The target is 8-oxo-dGTP diphosphatase: MTDRIVVVGAALYDDGRLLAARRSAPEELAGRWELPGGKVEPGERGEDALVRELREELGVEAEPLARVPGEFDLGRGYVMRVWRARLLAGEPKPLEDHDELRWLGPGDLWTVDWLPGDIPAIHALTES

The starting antibody Fv, with its heavy chain (HC) and light chain (LC) each numbered sequentially, is: VH: QVQLQESGPGLVKPSQTLSLSCTVSGGSIDDDPRFRSWIRQYPGKGLEWIGYIYLPDFTLYNPSLKSRITISQHTSENQFSLKLNSVTVADTAVYYCARQEDPYSSRISLGIWGQGTMVTVSS VL: QSVLTQPPSASGSPGQSVTISCTGTSSDVGLFLGFSWYQHHPGKAPKLIISENSKRPSGVPDRFSGSKSGNTASLTVSGLQAEDEAEYYCSSTDGKARPVFGGGTKLTVL

Predicted starting complex, target first:
């Protein structure tokens, strides 16, 4: 039996721009960009994990909206589920394993070095 | 050490479907988060990226070919494949399979290549 | 219109240095994600010789070096040897995460 580890990813929007976060740790991921998020804890709903992770990582309040259909395989036993979300309160700051945040407009989505596992999710977000 | 080897017919008639396989040895493609690409080179011309596949079935194709391409992963055979529909003499080329070097980057630097297979489209 | 532009040919004598340029269009390619270079001898598989603008994979001689300035990448081959005669392709990622190749440069060792 293969159990997958579920990670949530936030497609966090403000004024039509998507928030991307550059990893600072661990060393092999440093300088690579991702949707902010993290592991779902035992018994936790995905939406609740998303809100908790955005508070912990960015210091913001966000509202989960629609889930992007499907799952995004990250390899090595990990799978990501993505929600669109909107910013309710706070200015995002890199509080944990990120060292840069960037708001990306539609013309800038591919100007950062996304982690490979995020690429299918970014495509799904742009193809509605 | 991981190695890639293309296989398939060397001659295909116009209007038929070109089918190629890339066999991976020295490693597994199952649950491996690396992009795997098909590339071709026309006689006397440069390299052209055809498309890639990522886990488990995410594909992205060269727009000029996208309506005719299918790339698939065949985990049980440790292979991935290319199908190119409705071929013409313009599809005559050496076809390569290749794998991304850095599993942590969207920069597709292709560090491992097959030896290539010549495909001729002719009546 | 090519997304990555390379000169079609370059040449040098044994022991000399040759630099091959590769320029992306200002709006699309190479601005942020960097460049790779491939060496291709006819009848063989292409070989990755430079990644991330300047990194040499294991086994690539240090006489191959790469750099980037803006959206222009440069491959320098120093101490030219007969076996360096090959086609050289730059590559980057376009504005939709797709690999793209330059048109290639045929390097002749005189």
């Amino acid at each position: 039996m293969t159990d997958r580890i579920v990670v949530v990813g936030a497609a966090l929007y403000d004024d039509g721009r998507l928030l991307a976060a550059r990893r600072s740790a661990p060393e092999e991921l440093a300088g690579r960009w991702e949707l902010p998020g993290g592991k779902v804890e035992p018994g936790e709903r995905g939406e609740d994990a998303l809100v908790r992770e955005l508070r912990e990582e960015l210091g913001v309040e966000a509202e989960p909206l629609a889930r992007v259909p499907g799952e995004f395989d990250l390899g090595r036993g990990y799978v990501m589920r993505v929600w669109r979300a909107r910013l309710l309160a706070g200015e995002p700051k890199p509080l944990e394993d990120h060292d840069e945040l960037r708001w990306l407009g539609p013309g800038d989505l591919w100007t950062v070095d996304w982690l490979p596992g995020d690429i299918p999710a970014i495509h799904a977000l742009t193809e509605s | 050490q991981v190695q890639l080897q293309e296989s398939g017919p060397g001659l295909v008639k116009p209007s038929q479907t070109l089918s190629l396989s890339c066999t991976v040895s020295g490693g597994s493609i199952d649950d491996d988060p690396r992009f795997r690409s098909w590339i071709r080179q026309y006689p006397g011309k440069g390299l052209e990226w055809i498309g890639y596949i990522y886990l488990p079935d995410f594909t992205l194709y060269n727009p000029s070919l996208k309506s005719r391409i299918t790339i698939s992963q065949h985990t049980s055979e440790n292979q991935f494949s290319l199908k190119l529909n409705s071929v013409t003499v313009a599809d005559t080329a050496v076809y390569y399979c290749a794998r991304q070097e850095d599993p942590y980057s969207s920069r597709i630097s292709l560090g491992i290549w097959g030896q290539g297979t010549m495909v001729t489209v002719s009546s | 219109q090519s997304v990555l532009t390379q000169p079609p040919s370059a040449s040098g004598s044994p022991g000399q240095s040759v630099t091959i340029s590769c320029t992306g269009t200002s709006s699309d390619v190479g601005l942020f994600l960097g460049f790779s270079w491939y060496q291709h001898h006819p009848g063989k598989a292409p070989k990755l010789i430079i990644s991330e603008n300047s990194k040499r994979p294991s086994g690539v001689p240090d006489r191959f070096s790469g750099s980037k300035s803006g959206n222009t990448a440069s491959l320098t081959v120093s101490g030219l040897q007969a076996e360096d005669e090959a086609e050289y392709y730059c590559s980057s990622t376009d504005g939709k995460a797709r690999p793209v190749f330059g048109g290639g440069t045929k390097l002749t060792v005189l």

All structures and changes in binding described here are computed, not measured.

The first design combines HC Y104M with LC F32A. In CDR-H3, Y104 lies against target E28 and L29 and hydrogen bonds through its backbone to target R32, while LC F32 touches target T111. Predicted affinity is much lower. Methionine keeps the L29 contact and the backbone bond but loses E28, and alanine still reaches T111. A flexible chain may be a poor substitute for the broad tyrosine ring, although either mutation could be responsible.

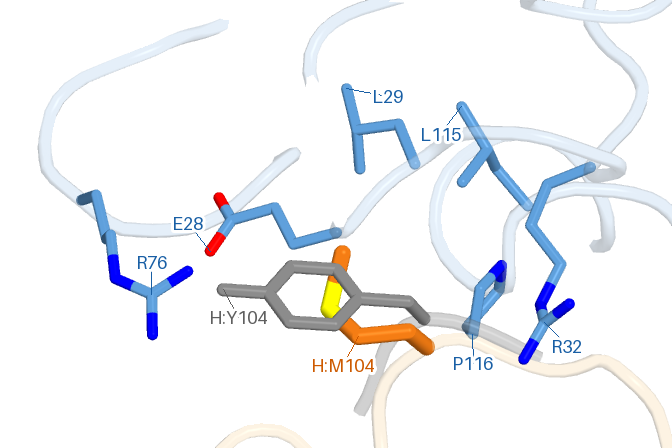
HC Y104M near target E28, L29 and R32, with the old side chain in gray, the new in orange and target residues in blue. Each close-up shows one of several predicted models, with close polar atoms joined by dashes; the text counts only contacts that most of the models share.

HC Y104F is next paired with HC Y54H. Y54, in CDR-H2, rests on target P116, G117 and P120 and hydrogen bonds to the G117 backbone. This design ranks far lower than the baseline, which is still the starting antibody. No reliable pose emerges, so new contacts cannot be assigned. Both mutations remove a tyrosine hydroxyl, and the smaller, more polar histidine may also cover the prolines less well.

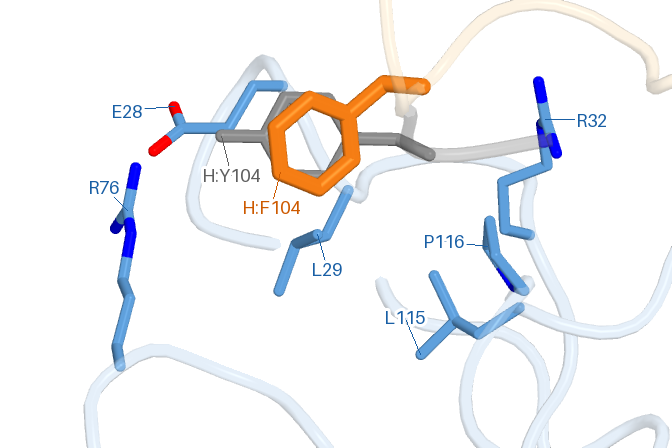
HC Y104F beside target E28, L29, R32 and R76.

HC Y104V replaces the same ring over target E28 and L29, and LC G95F adds bulk where glycine only grazes target W110. The pair is predicted to be strongly deleterious. Valine retains L29 and the backbone bond to R32 but not E28, and F95 forms a backbone hydrogen bond to W110. Nearby, HC S105 and S106 lose hydrogen bonds to target D113 and W114, respectively. The repeated losses suggest that HC 104 favors tyrosine, though each replacement comes with a second mutation.

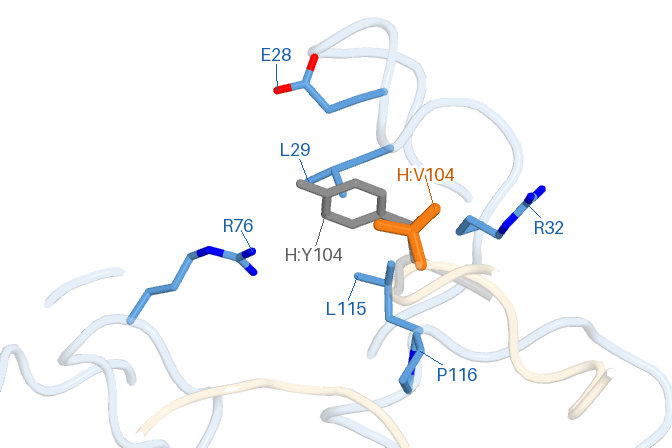
HC Y104V with target E28, L29 and R32.

HC F35L and HC L60G shrink two hydrophobic side chains, the first touching target P116 and I119 and the second target H123. The design ranks far below the baseline. Its pose is too uncertain to interpret, but reduced nonpolar coverage of this target helix is a plausible cause.

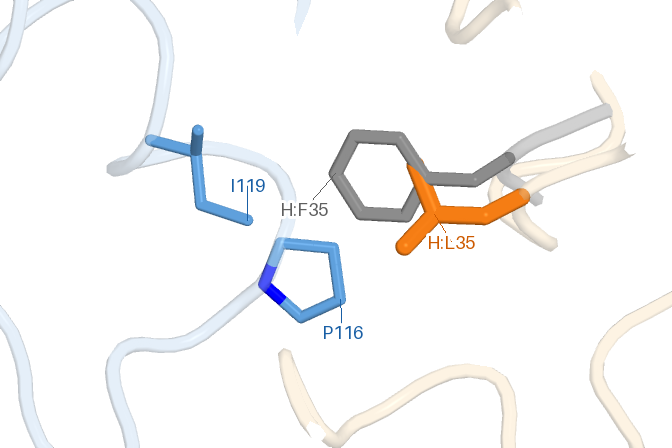
HC F35L next to target P116 and I119.

HC L55G removes a leucine that sits against target D73, and HC Q100N shortens a glutamine that scarcely reaches target P116. Predicted affinity is higher, and both mutations enter the baseline. Neither new residue makes a stable target contact, while HC P33 moves from target R76 to G75. Removing a hydrophobic group from beside a carboxylate may help, as may the backbone freedom of glycine, but the contacts do not settle the cause.

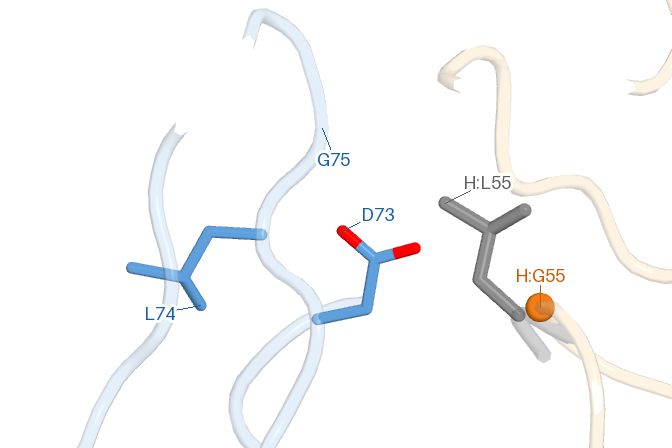
HC L55G alongside target D73, L74 and G75.

In CDR-L3, LC K96R alters a residue whose backbone hydrogen bonds to target H123, and LC A97P one that contacts target W110 and I119. The combination is predicted to be beneficial and is carried forward. Arginine keeps the backbone bond and also lies against W110 and H123, while proline retains I119. Elsewhere, HC D32 gains a hydrogen bond to the target R76 backbone, and HC D31 loses its salt bridge to target R4. The flat guanidinium group suits aromatic neighbors and proline may stiffen the loop, but their contributions cannot be separated.

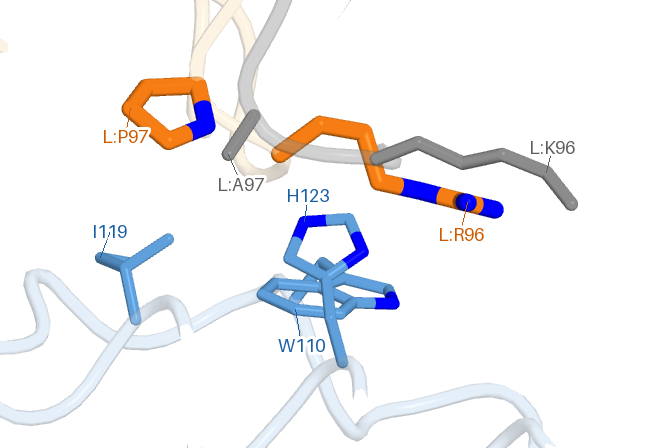
LC K96R and A97P with target W110, I119 and H123.

HC S106W and LC P97L enlarge a serine that hydrogen bonds to the target W114 backbone and the proline on target I119. Predicted affinity falls far below that of the new baseline. Tryptophan spreads across target W110, D113, W114 and I119 and bonds to the V112 backbone in place of W114. Leucine touches W110, I119 and H123, while HC F58 loses I119. The two larger side chains probably crowd the same patch, so added contact need not mean a better fit.

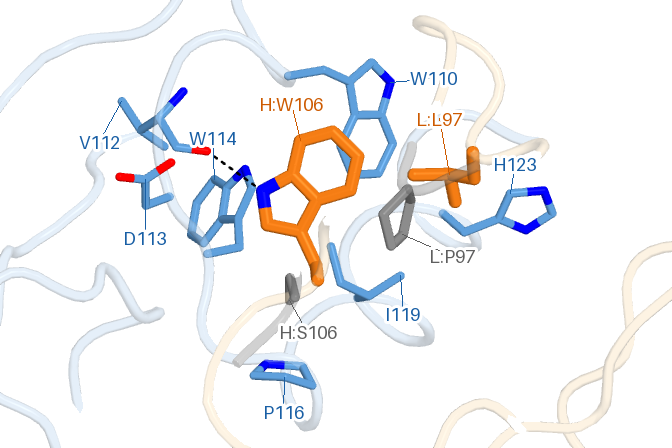
HC S106W and LC P97L among target W110, V112, D113, W114, I119 and H123.

HC Y54T removes the ring on target P116, G117 and P120, and HC S105G trims a serine in marginal contact with target R32 and P116. The result ranks much lower. Threonine merely brushes P116 and has no hydrogen bond to G117, and the glycine makes only faint contacts. Together with the earlier histidine design, this suggests that HC 54 needs both the surface and the reach of tyrosine, though neither design isolates it.

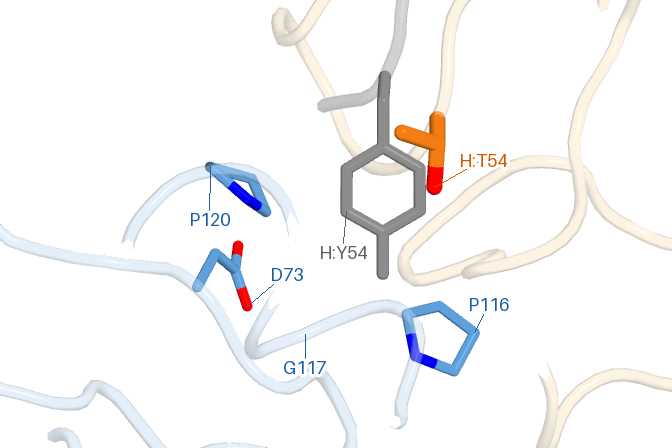
HC Y54T near target P116, G117 and P120.

HC S106N changes the serine bonded to the target W114 backbone, while LC R96K restores lysine where arginine lies against target W110 and H123. The pair is predicted to be neutral, and the baseline stands. Asparagine preserves the W114 bond and adds contact with I119, and lysine keeps W110 and the backbone bond to H123. A compact polar residue thus appears sufficient at HC 106.

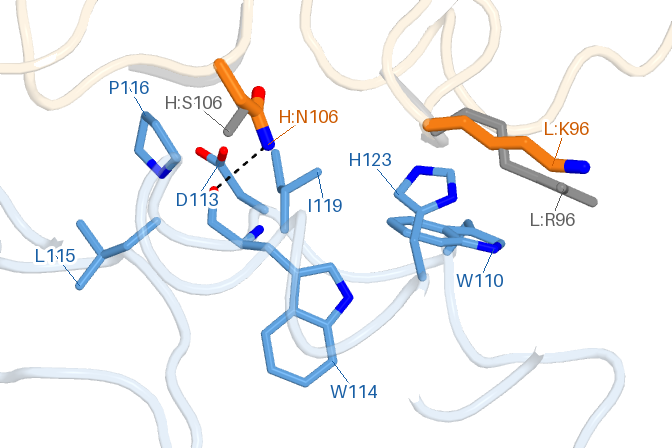
HC S106N and LC R96K with target W110, W114, I119 and H123.

HC P33L replaces a proline now touching target D73, and HC F58R an aromatic ring spanning target I119, P120 and H123. Predicted affinity is far lower. The pose shifts, with leucine moving to target L74, arginine retaining only P120, and HC Y54 losing P116. A charged side chain probably suits this largely nonpolar helix face poorly, and losing the proline may also reshape CDR-H1.

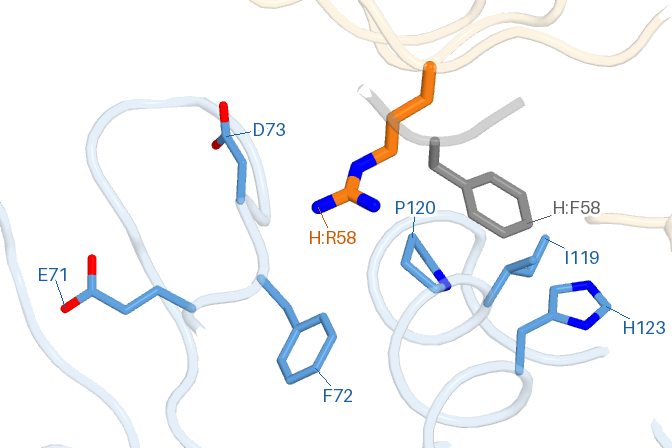
HC F58R with target I119, P120 and H123.

HC D32E lengthens an aspartate that touches target G75 and bonds to the R76 backbone, and LC P97N makes the residue on target I119 polar. This design ranks lower. Glutamate keeps those interactions and packs against R76 as well. Asparagine still meets I119, but neighboring LC R96 loses W110. An amide is likely a poorer partner for isoleucine than proline is, and it may leave the loop less ordered.

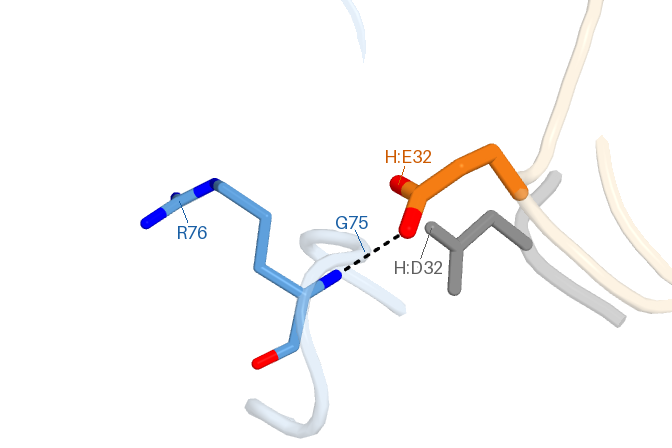
HC D32E beside target G75 and R76.

HC R107P removes a salt bridge to target D113, and LC G95D places a charge where glycine lightly touches target W110 and I119. Predicted affinity is essentially unchanged, and neither mutation is kept. Proline only skims I119, and aspartate has no consistent target contact. The antibody settles into a shifted pose in which LC F32 meets target W110, V112 and D113, perhaps offsetting the lost bridge.

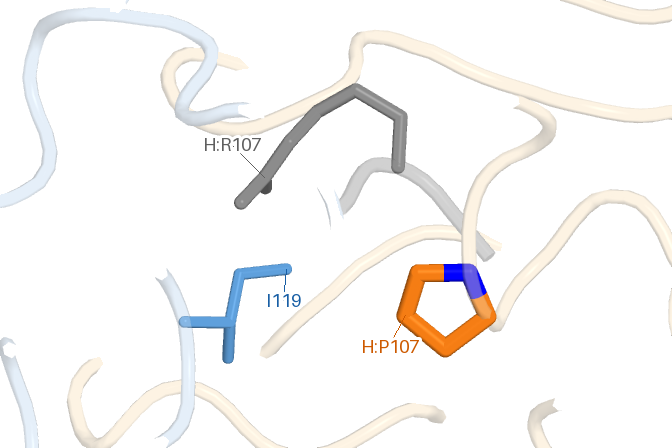
HC R107P near target I119, with the old binder superimposed on the new pose.

HC S105W and LC P97F put aromatic rings in place of the serine at the edge of target R32 and P116 and the proline on target I119. The mutations are predicted to be highly deleterious together. Tryptophan gains no firm contact, whereas phenylalanine touches W110 as well as I119. The contacts do not explain the drop, although this is another design that loses ground when the LC proline is replaced.

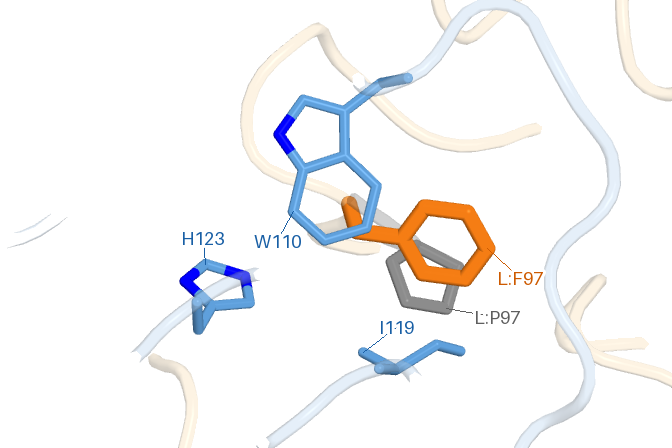
LC P97F with target W110, I119 and H123.

HC P103E changes a proline that hardly contacts target P116, and LC R96K again replaces the arginine on target W110 and H123. The design ranks about level with the baseline and is not adopted. Glutamate forms a salt bridge with target R76, and lysine keeps H123 but loses W110. The new ion pair may gain little over solvation by water, or the two mutations may cancel.

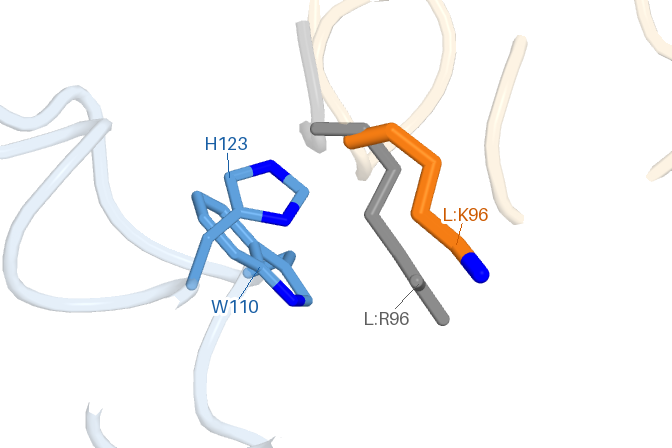
LC R96K next to target W110 and H123.

The best design carries HC L55G, HC Q100N, LC K96R and LC A97P, and it ranks far higher than the starting antibody, with a confidently modelled interface. Its sequence is: VH: QVQLQESGPGLVKPSQTLSLSCTVSGGSIDDDPRFRSWIRQYPGKGLEWIGYIYGPDFTLYNPSLKSRITISQHTSENQFSLKLNSVTVADTAVYYCARNEDPYSSRISLGIWGQGTMVTVSS VL: QSVLTQPPSASGSPGQSVTISCTGTSSDVGLFLGFSWYQHHPGKAPKLIISENSKRPSGVPDRFSGSKSGNTASLTVSGLQAEDEAEYYCSSTDGRPRPVFGGGTKLTVL

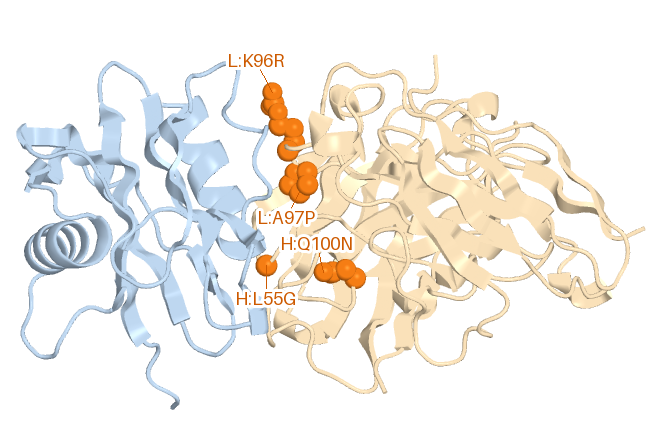
The final complex, with the target in pale blue, the binder in pale orange and side chains that differ from the start as orange spheres.

The predictions, all drawn from paired mutations, favor aromatic coverage of the target helix from P116 to H123. HC F35 sits on P116, HC Y54 covers P116, G117 and P120 while bonding to the G117 backbone, and HC F58 spans I119, P120 and H123. They also favor tyrosine at HC 104, which in the best design packs against target E28, L29 and R76 and hydrogen bonds to R32 and R76.

Around this core, the preferred residues are a small polar one at HC 106 for the target W114 backbone, proline at LC 97 for target I119, and arginine or lysine at LC 96 for target H123. Glycine at HC 55 with asparagine at HC 100 is also favored, and HC D32 holds the target R76 backbone. Salt bridges link HC R107 to target D113 and LC E52 to target R32, but each is lost in a design of similar rank. The changes to avoid, by these predictions, are shrinking the core aromatics or replacing them with charged residues, and adding bulk at HC 105, HC 106 or LC 97.